The target is a PaaI family thioesterase from Acuticoccus, and the binder is a nanobody. The site brings together the end of a helix, a patch of neighboring strands and the loops around them.

Target sequence: MDAGKVMDDGWTALSGQGYMDWVGPLLMRTLPDGDVRYAMRVEERHLNGFGIVHGGAIMTFLDHAIGVYGSRTHDAPGQATINLNVSFVEGVMAGSLLEAEIEVVRTTRSVIFLRGTARVGDTVVATADGVWKIRRPRS

Starting nanobody: QVQLVESGGGLVQAGGSLRLSCAASGSISRYIRMGWYRQAPGKQRELVAAIWKDGLIIYADSVKGRFTLSRDNAKNTVYLQMNSLKPEDTAVYYCNVKREGSYWGQGTQVTVSS

Folding the sequences together gives this model.
């Protein structure tokens, strides 16, 4: 019935996120001011052959979290990724809560520029920036 | 610029029901998110339920299964059906809409007596 368990501090596991469901689940938290936060719980299945989180899993998380952040906080519906640049700063261990801090750099009619920082606690583990195409319904 | 008209609050006995309504000016299709927050005395404002433009609906765990959020685009209105009310649901309930910024209603008191 309910897919996710509430983790520390009120995280809600989302479903129906397509490919992200296979990597995730994506966790979402709404702040008192109405802003949103995204996270992912890292498990053994996310690890590479060296025992740290696979860069592909981090990229999937950031691509999805940053993209939906744009559509859920700004007038940027239905985005498709044009560009995502990721720098991997620190290895991530199983059991970690990988949290994205996301900033909208600029929204135009047709594209949204975003950046994100992935953290485990206070430690930056990856950074990202990118451009998403906005897809507007005809009206 | 966005005007929100809230209604439906009041006093109700535990186990009862209330339906909150929030009518928004302009077209509801331009809103990124609509929903309800609540604030009890001495507590932080918390999300109760929200619906995003892409159809995602989130409920606070404490109200899941008891509250239902729905949207009527023709009336530019979002509704919160509150069933099986508990004294812990007592709070001021705020309509919230997100467009280019965040807009809040004036709040409506819901009081649930035991």
């Amino acid at each position: 019935m309910d897919a996710g368990k509430v983790m520390d501090d009120g995280w809600t596991a989302l479903s129906g996120q397509g490919y992200m469901d296979w990597v995730g689940p994506l966790l979402m938290r709404t702040l008192p001011d109405g802003d949103v936060r995204y996270a992912m719980r890292v498990e053994e299945r996310h690890l590479n052959g060296f025992g740290i989180v696979h860069g592909g899993a981090i990229m999937t998380f950031l691509d999805h979290a940053i993209g939906v952040y744009g559509s859920r906080t700004h007038d940027a519906p239905g985005q498709a990724t044009i560009n995502l640049n990721v720098s991997f700063v620190e290895g991530v261990m199983a059991g970690s809560l990988l949290e994205a801090e996301i900033e909208v750099v600029r929204t135009t009619r047709s594209v949204i520029f975003l950046r994100g920082t992935a953290r485990v606690g206070d430690t930056v583990v990856a950074t990202a920036d990118g451009v998403w195409k906005i897809r507007r319904p005809r009206s | 610029q966005v005007q929100l008209v809230e209604s439906g609050g009041g006093l109700v006995q535990a186990g009862g029901s209330l339906r909150l309504s929030c009518a928004a000016s302009g077209s509801i299709s331009r809103y990124i998110r609509m929903g309800w927050y609540r604030q009890a005395p001495g507590k932080q404002r918390e999300l109760v339920a929200a619906i995003w433009k892409d159809g995602l609906i989130i409920y606070a765990d404490s109200v899941k299964g008891r509250f239902t959020l729905s949207r009527d685009n023709a009336k530019n209105t979002v509704y919160l059906q509150m069933n099986s009310l508990k004294p812990e649901d007592t709070a001021v309930y705020y309509c919230n809409v997100k467009r280019e910024g965040s807009y809040w209603g004036q709040g409506t008191q819901v009081t649930v007596s035991s």

Residues are numbered sequentially along each chain, without an antibody numbering scheme. On the target, Arg72 and Thr73 end the helix and lead into a loop carrying His74 and Asp75. Thr12, Leu14, Met28 and Thr30 offer a fairly nonpolar surface, and the chain turns through Pro32, Asp33 and Gly34. All structures and changes in binding described here come from computation, with nothing measured in a lab. Each variant is built on, and compared with, the working design, meaning the best one so far.

The first replacement is L56W, in the nanobody's CDR2, where Leu56 rests against the target's Leu14, Met28 and Arg72. The variant is expected to be a much weaker binder. It has no reliable modelled position on the target, so the cause must be inferred: tryptophan's broad ring may be too large for the space leucine fills.

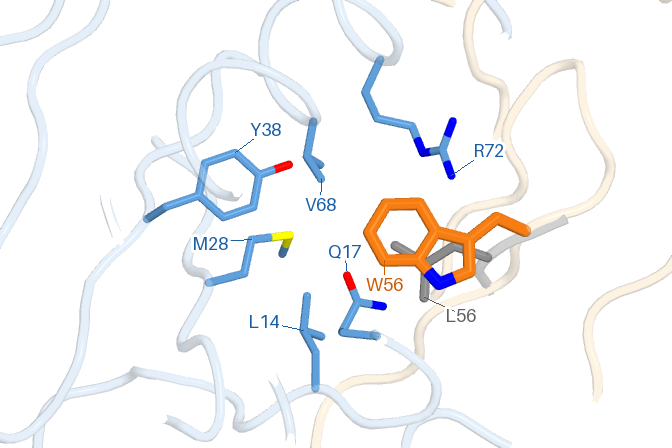
L56W near target Leu14, Met28 and Arg72, with the old side chain in gray, the new one in orange and target residues in blue. Throughout, dashed lines are the polar contacts of just the one model drawn; some don't hold up in repeat predictions, and the text doesn't count them.

L56S swaps the same leucine for a small, polar serine. This scores far below the working design, again without a trustworthy bound arrangement. Serine probably gives up the nonpolar contact that leucine makes with the target's Leu14 and Met28, so leucine stays.

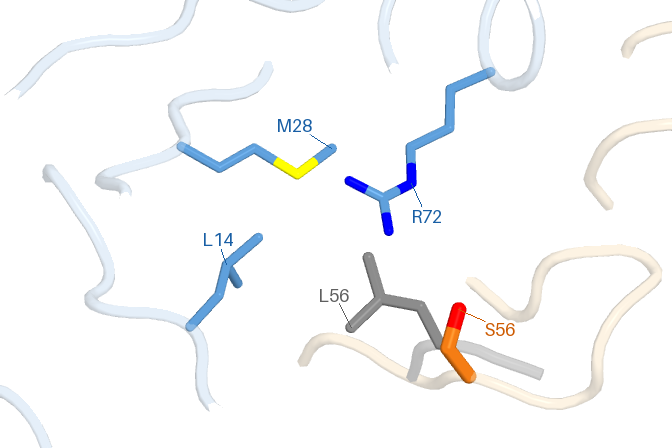
L56S, laid onto the earlier design's pose, with target Leu14, Met28 and Arg72.

In CDR1, I32Y replaces an isoleucine that lies along the target from Arg72 to Asp75. The result is a far poorer predicted binder, with uncertain placement. A rigid aromatic ring may be hard to fit against the helix end in this design, though no contacts are available to confirm it.

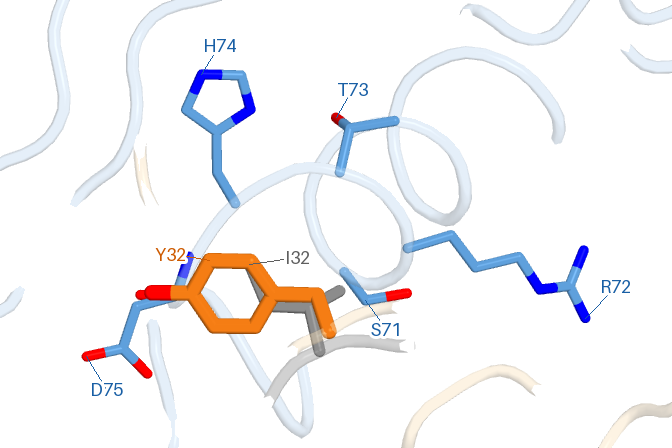
I32Y beside the target stretch from Ser71 to Asp75.

The next variant pairs I32T with R33Y. Besides shrinking that isoleucine, it removes the nanobody's Arg33, which touches the target's Gly34 and hydrogen bonds to its backbone. The pair is predicted to diminish binding sharply. No convincing complex emerges, and the loss cannot be assigned to either replacement.

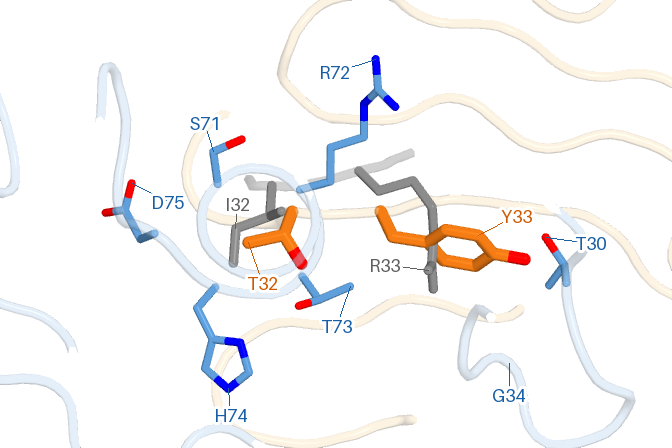
I32T and R33Y with target Thr30, Gly34 and Ser71 through Asp75.

R33W changes only the arginine facing the target's Gly34. It is far inferior by the score, and its docking is unresolved. Both variants with an aromatic ring here have fared badly, which could reflect crowding at the target's turn. The starting sequence remains the working design.

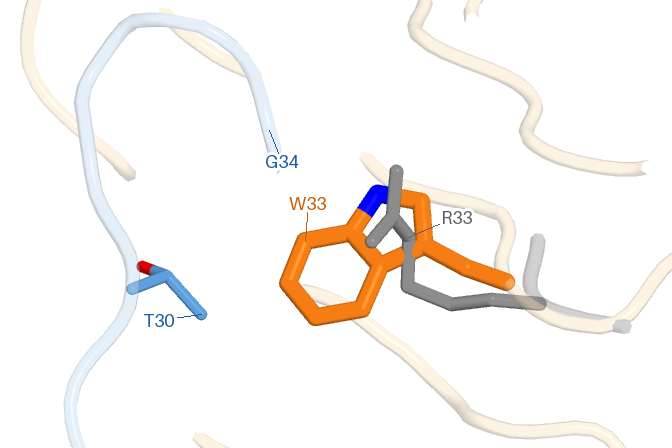
R33W next to target Thr30 and Gly34.

Back in CDR2, I57L and I58L turn adjacent isoleucines into leucines. Ile57 has no consistent partner, while Ile58 leans on the target's Thr12. This variant is a better predicted binder and becomes the working design. Leu57 forms a backbone-to-backbone hydrogen bond with the target's Ala3, and Leu58 meets Ala3 and Met28. Moving the side-chain branches outward may let this segment settle more closely, although the replacements' separate effects are unknown.

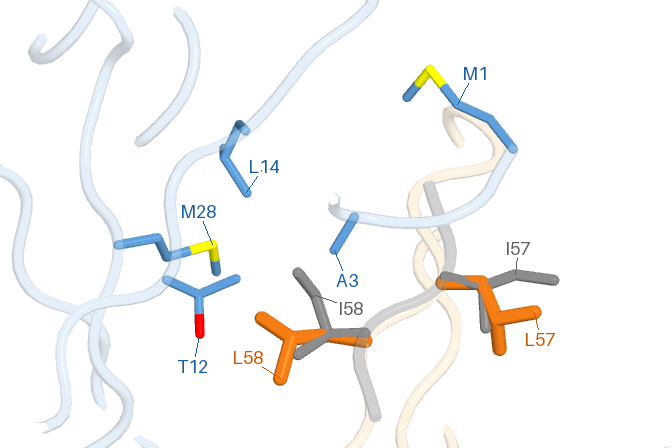
I57L and I58L with target residues including Ala3, Thr12 and Met28.

I32T now appears alone, replacing an isoleucine that contacts the target's Arg72, Thr73 and His74. It scores about level with the working design and is not kept. Thr32 hydrogen bonds to the backbone of target Arg72, and the nanobody's Glu100 gains a backbone bond to target Thr73. However, the nanobody's Trp52 loses its own bond to Arg72, so the gains and losses may cancel.

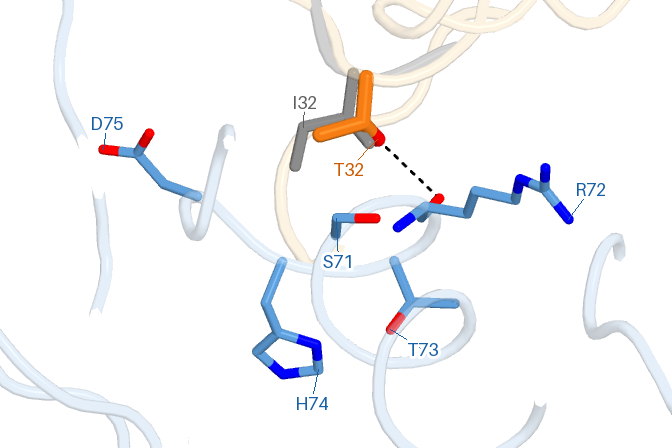
I32T with target Arg72, Thr73, His74 and their neighbors.

Another variant combines I32T with Y59L in CDR2 and S102N in CDR3. Ile32 sits at the helix end as before, Tyr59 only grazes the target's Val6, and Ser102 has no lasting contact. The combination is predicted to boost binding, and all three are carried forward.

The hydrogen bonds around the helix end shift as they did with I32T alone, and Leu59 just brushes target Ala3. Asn102 bonds to the backbone of target Asp33 and, along with the nanobody's Trp104, lies against Gly34. This added hold on the turn is a plausible source of the gain, but S102N is never tested alone.

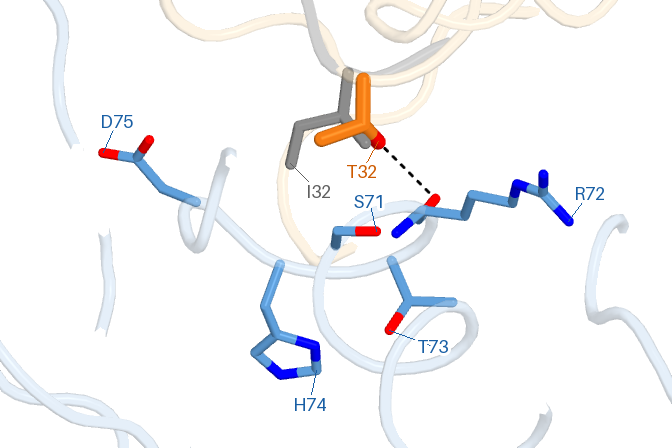
I32T, one of this variant's replacements, beside target Ser71 through Asp75.

T32I, D54Y and K98R come next. In the working design, Thr32 bonds to the backbone of target Arg72, Asp54 forms a salt bridge with its side chain, and Lys98 touches target Thr73. The variant is expected to be a far weaker binder and cannot be placed with confidence. Tyrosine cannot supply aspartate's negative charge, making the salt bridge one suspect among the three changes.

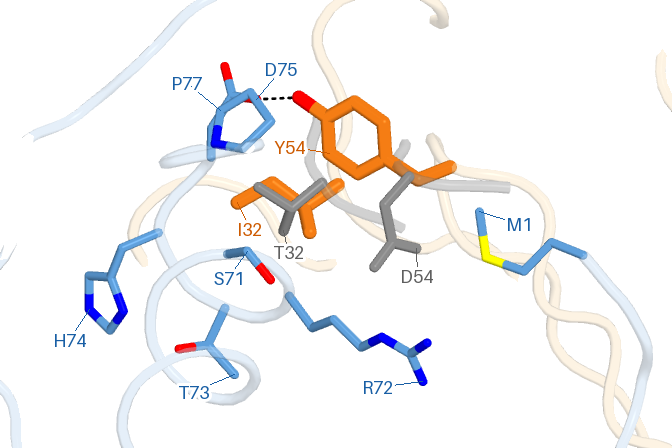
T32I and D54Y with target residues including Met1, Arg72 and Thr73.

G55A adds a methyl group to a CDR2 glycine that hardly reaches the target's Met1. It scores far below the working design, leaving no dependable pose. So faint a contact does not explain the loss. Glycine can adopt backbone angles that alanine disfavors, and the loop may need that freedom.

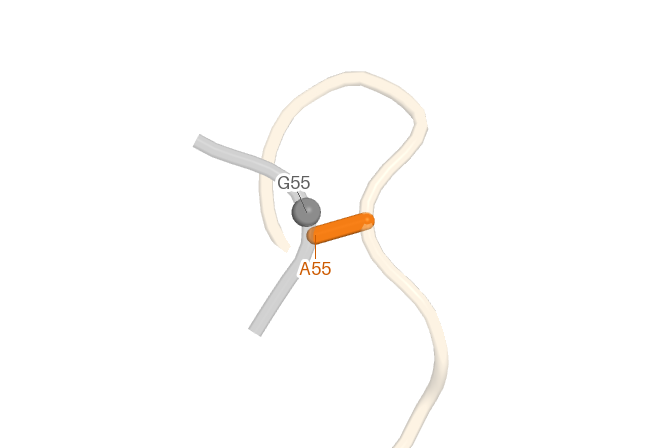
G55A laid onto the earlier design's pose, with no target residue close enough to draw.

R33S puts serine in place of the CDR1 arginine that bonds to the backbone of target Gly34. It is superior by the score and joins the working design.

Ser33 itself makes no persistent contact. Instead, the nanobody's Tyr37 moves against target Gly34, Lys98 bonds to that glycine's backbone, and Trp52 recovers its bond to target Arg72. The nanobody's Leu47 and Lys98 let go of target Thr30 and Thr73, respectively. A small residue seems to make room for its neighbors, which also fits the poor results with bulky rings here.

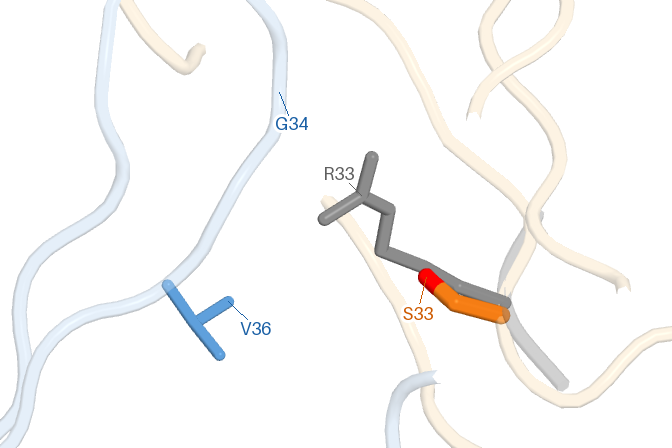
R33S with target Gly34 and Val36.

L56I changes the branching of the CDR2 leucine, which by now touches the target's Met28 and Arg72. The variant is expected to be a stronger binder and is kept. Ile56 contacts target Leu14 instead, while target Thr30 gains a hydrogen bond from the nanobody's Tyr37 and a contact with Trp52. Taken with the tryptophan and serine results, this suggests a space suited to a medium-sized aliphatic side chain, whose exact shape affects how nearby residues fit.

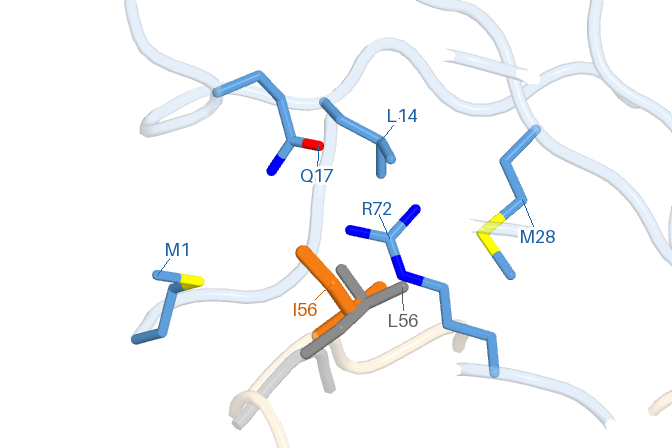
L56I among target residues including Leu14, Met28 and Arg72.

T32Y and W52F replace nanobody residues that both hydrogen bond to the backbone of target Arg72. Trp52 also covers the target's Met28 and Thr30. This is a poorer predicted binder. Tyr32 fits along target Thr73 to Asp75 and bonds to the Asp75 backbone, while Phe52 touches target Met28, Val36 and Arg72. Neither keeps its bond to Arg72, phenylalanine having no ring NH to donate. Those losses may outweigh the new contacts.

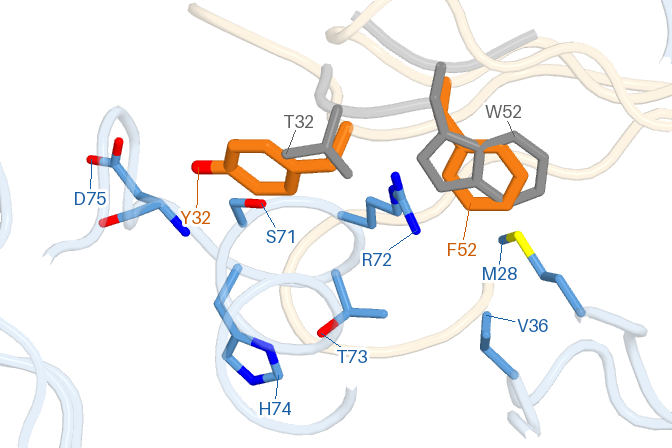
T32Y and W52F with target Met28, Val36 and Ser71 through Asp75.

I56K and G101S alter the isoleucine on target Leu14 and a CDR3 glycine whose backbone bonds to that of target Thr73. Together they are predicted to diminish binding greatly. Lys56 reaches target Leu14 and Arg72, but Ser101 has no stable contact, and the bond from the nanobody's Tyr37 to target Thr30 disappears. A positive charge near Arg72, a disturbed CDR3 backbone, or both could be responsible.

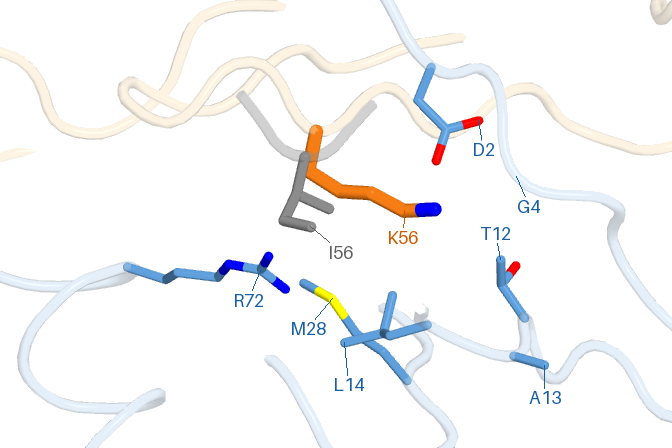
I56K with target residues including Leu14, Met28 and Arg72.

L57I, R99G and E100R span CDR2 and CDR3. Leu57 rests on target Ala3, and Arg99 pairs its backbone with those of target His74 and Asp75. Glu100 touches His74 while sitting near the like charge of Asp75. The variant is inferior by the score. Ile57 loses its hold, Gly99 only skims the target, and Arg100 lands near the target's Arg136. The charge reversal appears to trade one repulsion for another, while glycine may loosen the backbone pairing.

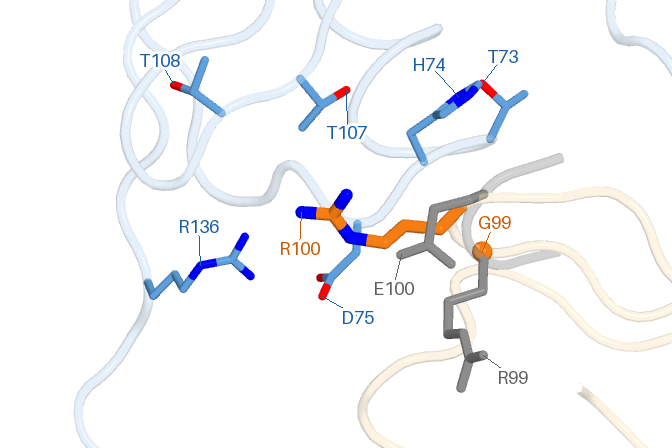
R99G and E100R with target residues including His74, Asp75 and Arg136.

T32S and R99D change the threonine bonded to target Arg72 and the arginine paired with target His74 and Asp75. The result is a much poorer predicted binder with no well-defined complex. Aspartate could be repelled by the target's Asp75, and serine lacks threonine's methyl group for packing, but their effects cannot be separated.

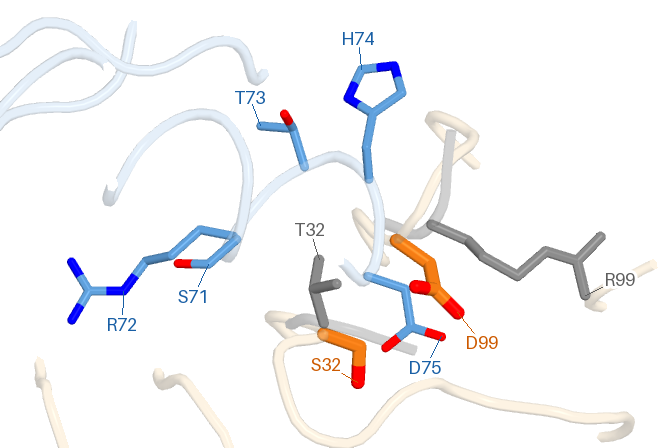
T32S and R99D beside target Ser71 through Asp75.

E100L removes the charge of the CDR3 glutamate that lies against target His74, close to Asp75. Predicted binding is essentially unchanged, so glutamate stays. Leu100 preserves the His74 contact, while the nanobody's Thr32 shifts from His74 to Asp75. The nearby like charges apparently cost little, or relieving them is offset elsewhere.

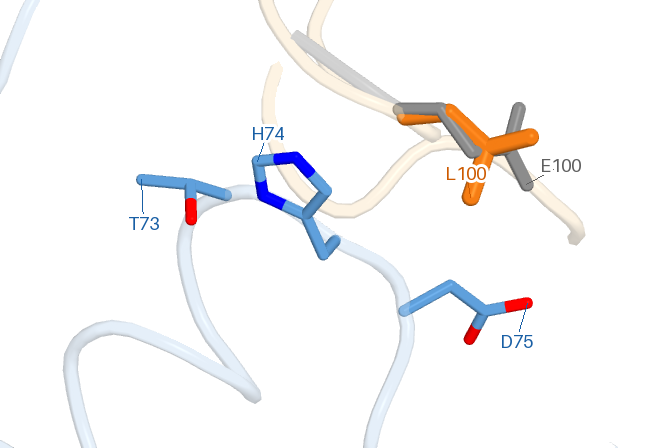
E100L with target Thr73, His74 and Asp75.

D54R and L57R put arginines into CDR2, replacing the salt-bridge partner of target Arg72 and the leucine on target Ala3. The variant scores far below the working design, and its binding geometry is unclear. Turning an attraction to Arg72 into a repulsion is a likely contributor, although Arg57 may share the blame.

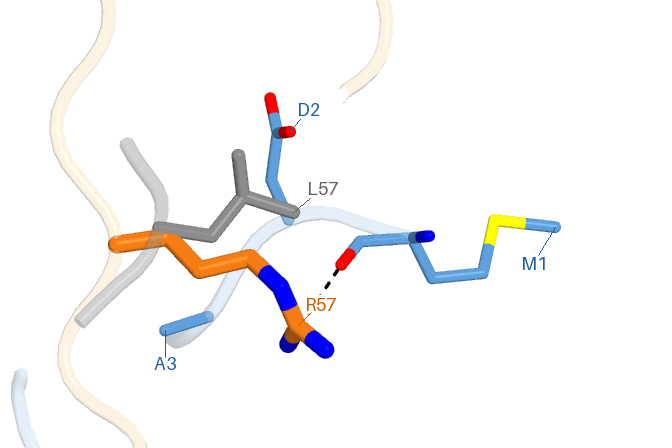
L57R beside target Met1, Asp2 and Ala3.

The best design overall is the one reached with L56I. It carries I32T, R33S, L56I, I57L, I58L, Y59L and S102N, has a confidently modelled interface, and is expected to be a much stronger binder than the starting nanobody.

Final nanobody: QVQLVESGGGLVQAGGSLRLSCAASGSISRYTSMGWYRQAPGKQRELVAAIWKDGILLLADSVKGRFTLSRDNAKNTVYLQMNSLKPEDTAVYYCNVKREGNYWGQGTQVTVSS

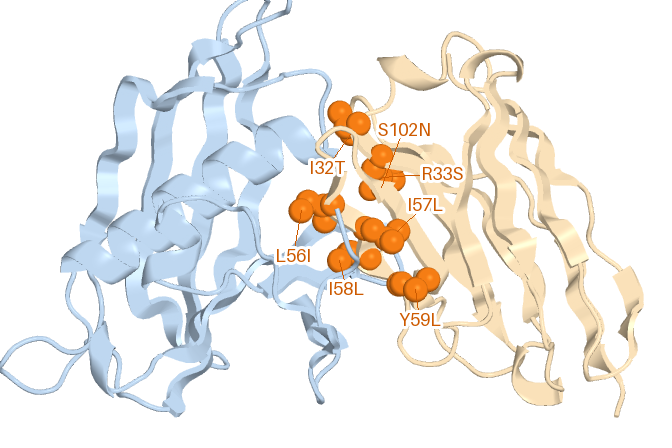
The whole final complex, with the target in pale blue, the nanobody in pale orange and side chains that differ from the start as orange spheres.

The predictions favor a binder that holds the target's helix end, nonpolar patch and turn together. At the helix end, target Arg72 receives backbone hydrogen bonds from the nanobody's Thr32 and Trp52 and a salt bridge from Asp54. This points to hydrogen bond donors at 32 and 52 and an acid at 54, though isoleucine does about as well at 32, and the other two are never changed alone. In CDR3, Arg99 and Gly101 pair their backbones with target Thr73 to Asp75, while position 100 accepts glutamate or leucine.

Over the target's Ala3, Thr12, Leu14 and Met28, the favored side chains are medium-sized and aliphatic: isoleucine at nanobody position 56 and leucines at 57 and 58. At the turn, a small residue at nanobody position 33 appears to let Tyr37 and Lys98 join Asn102 and Trp104 around target Gly34. The predictions argue against aromatic rings at nanobody positions 32 and 33, a bulky or polar residue at 56, and the loss of glycine at 55. Less certainly, because the evidence comes from combined replacements, they also favor leaving the nanobody's Trp52, Asp54, Arg99 and Gly101 in place.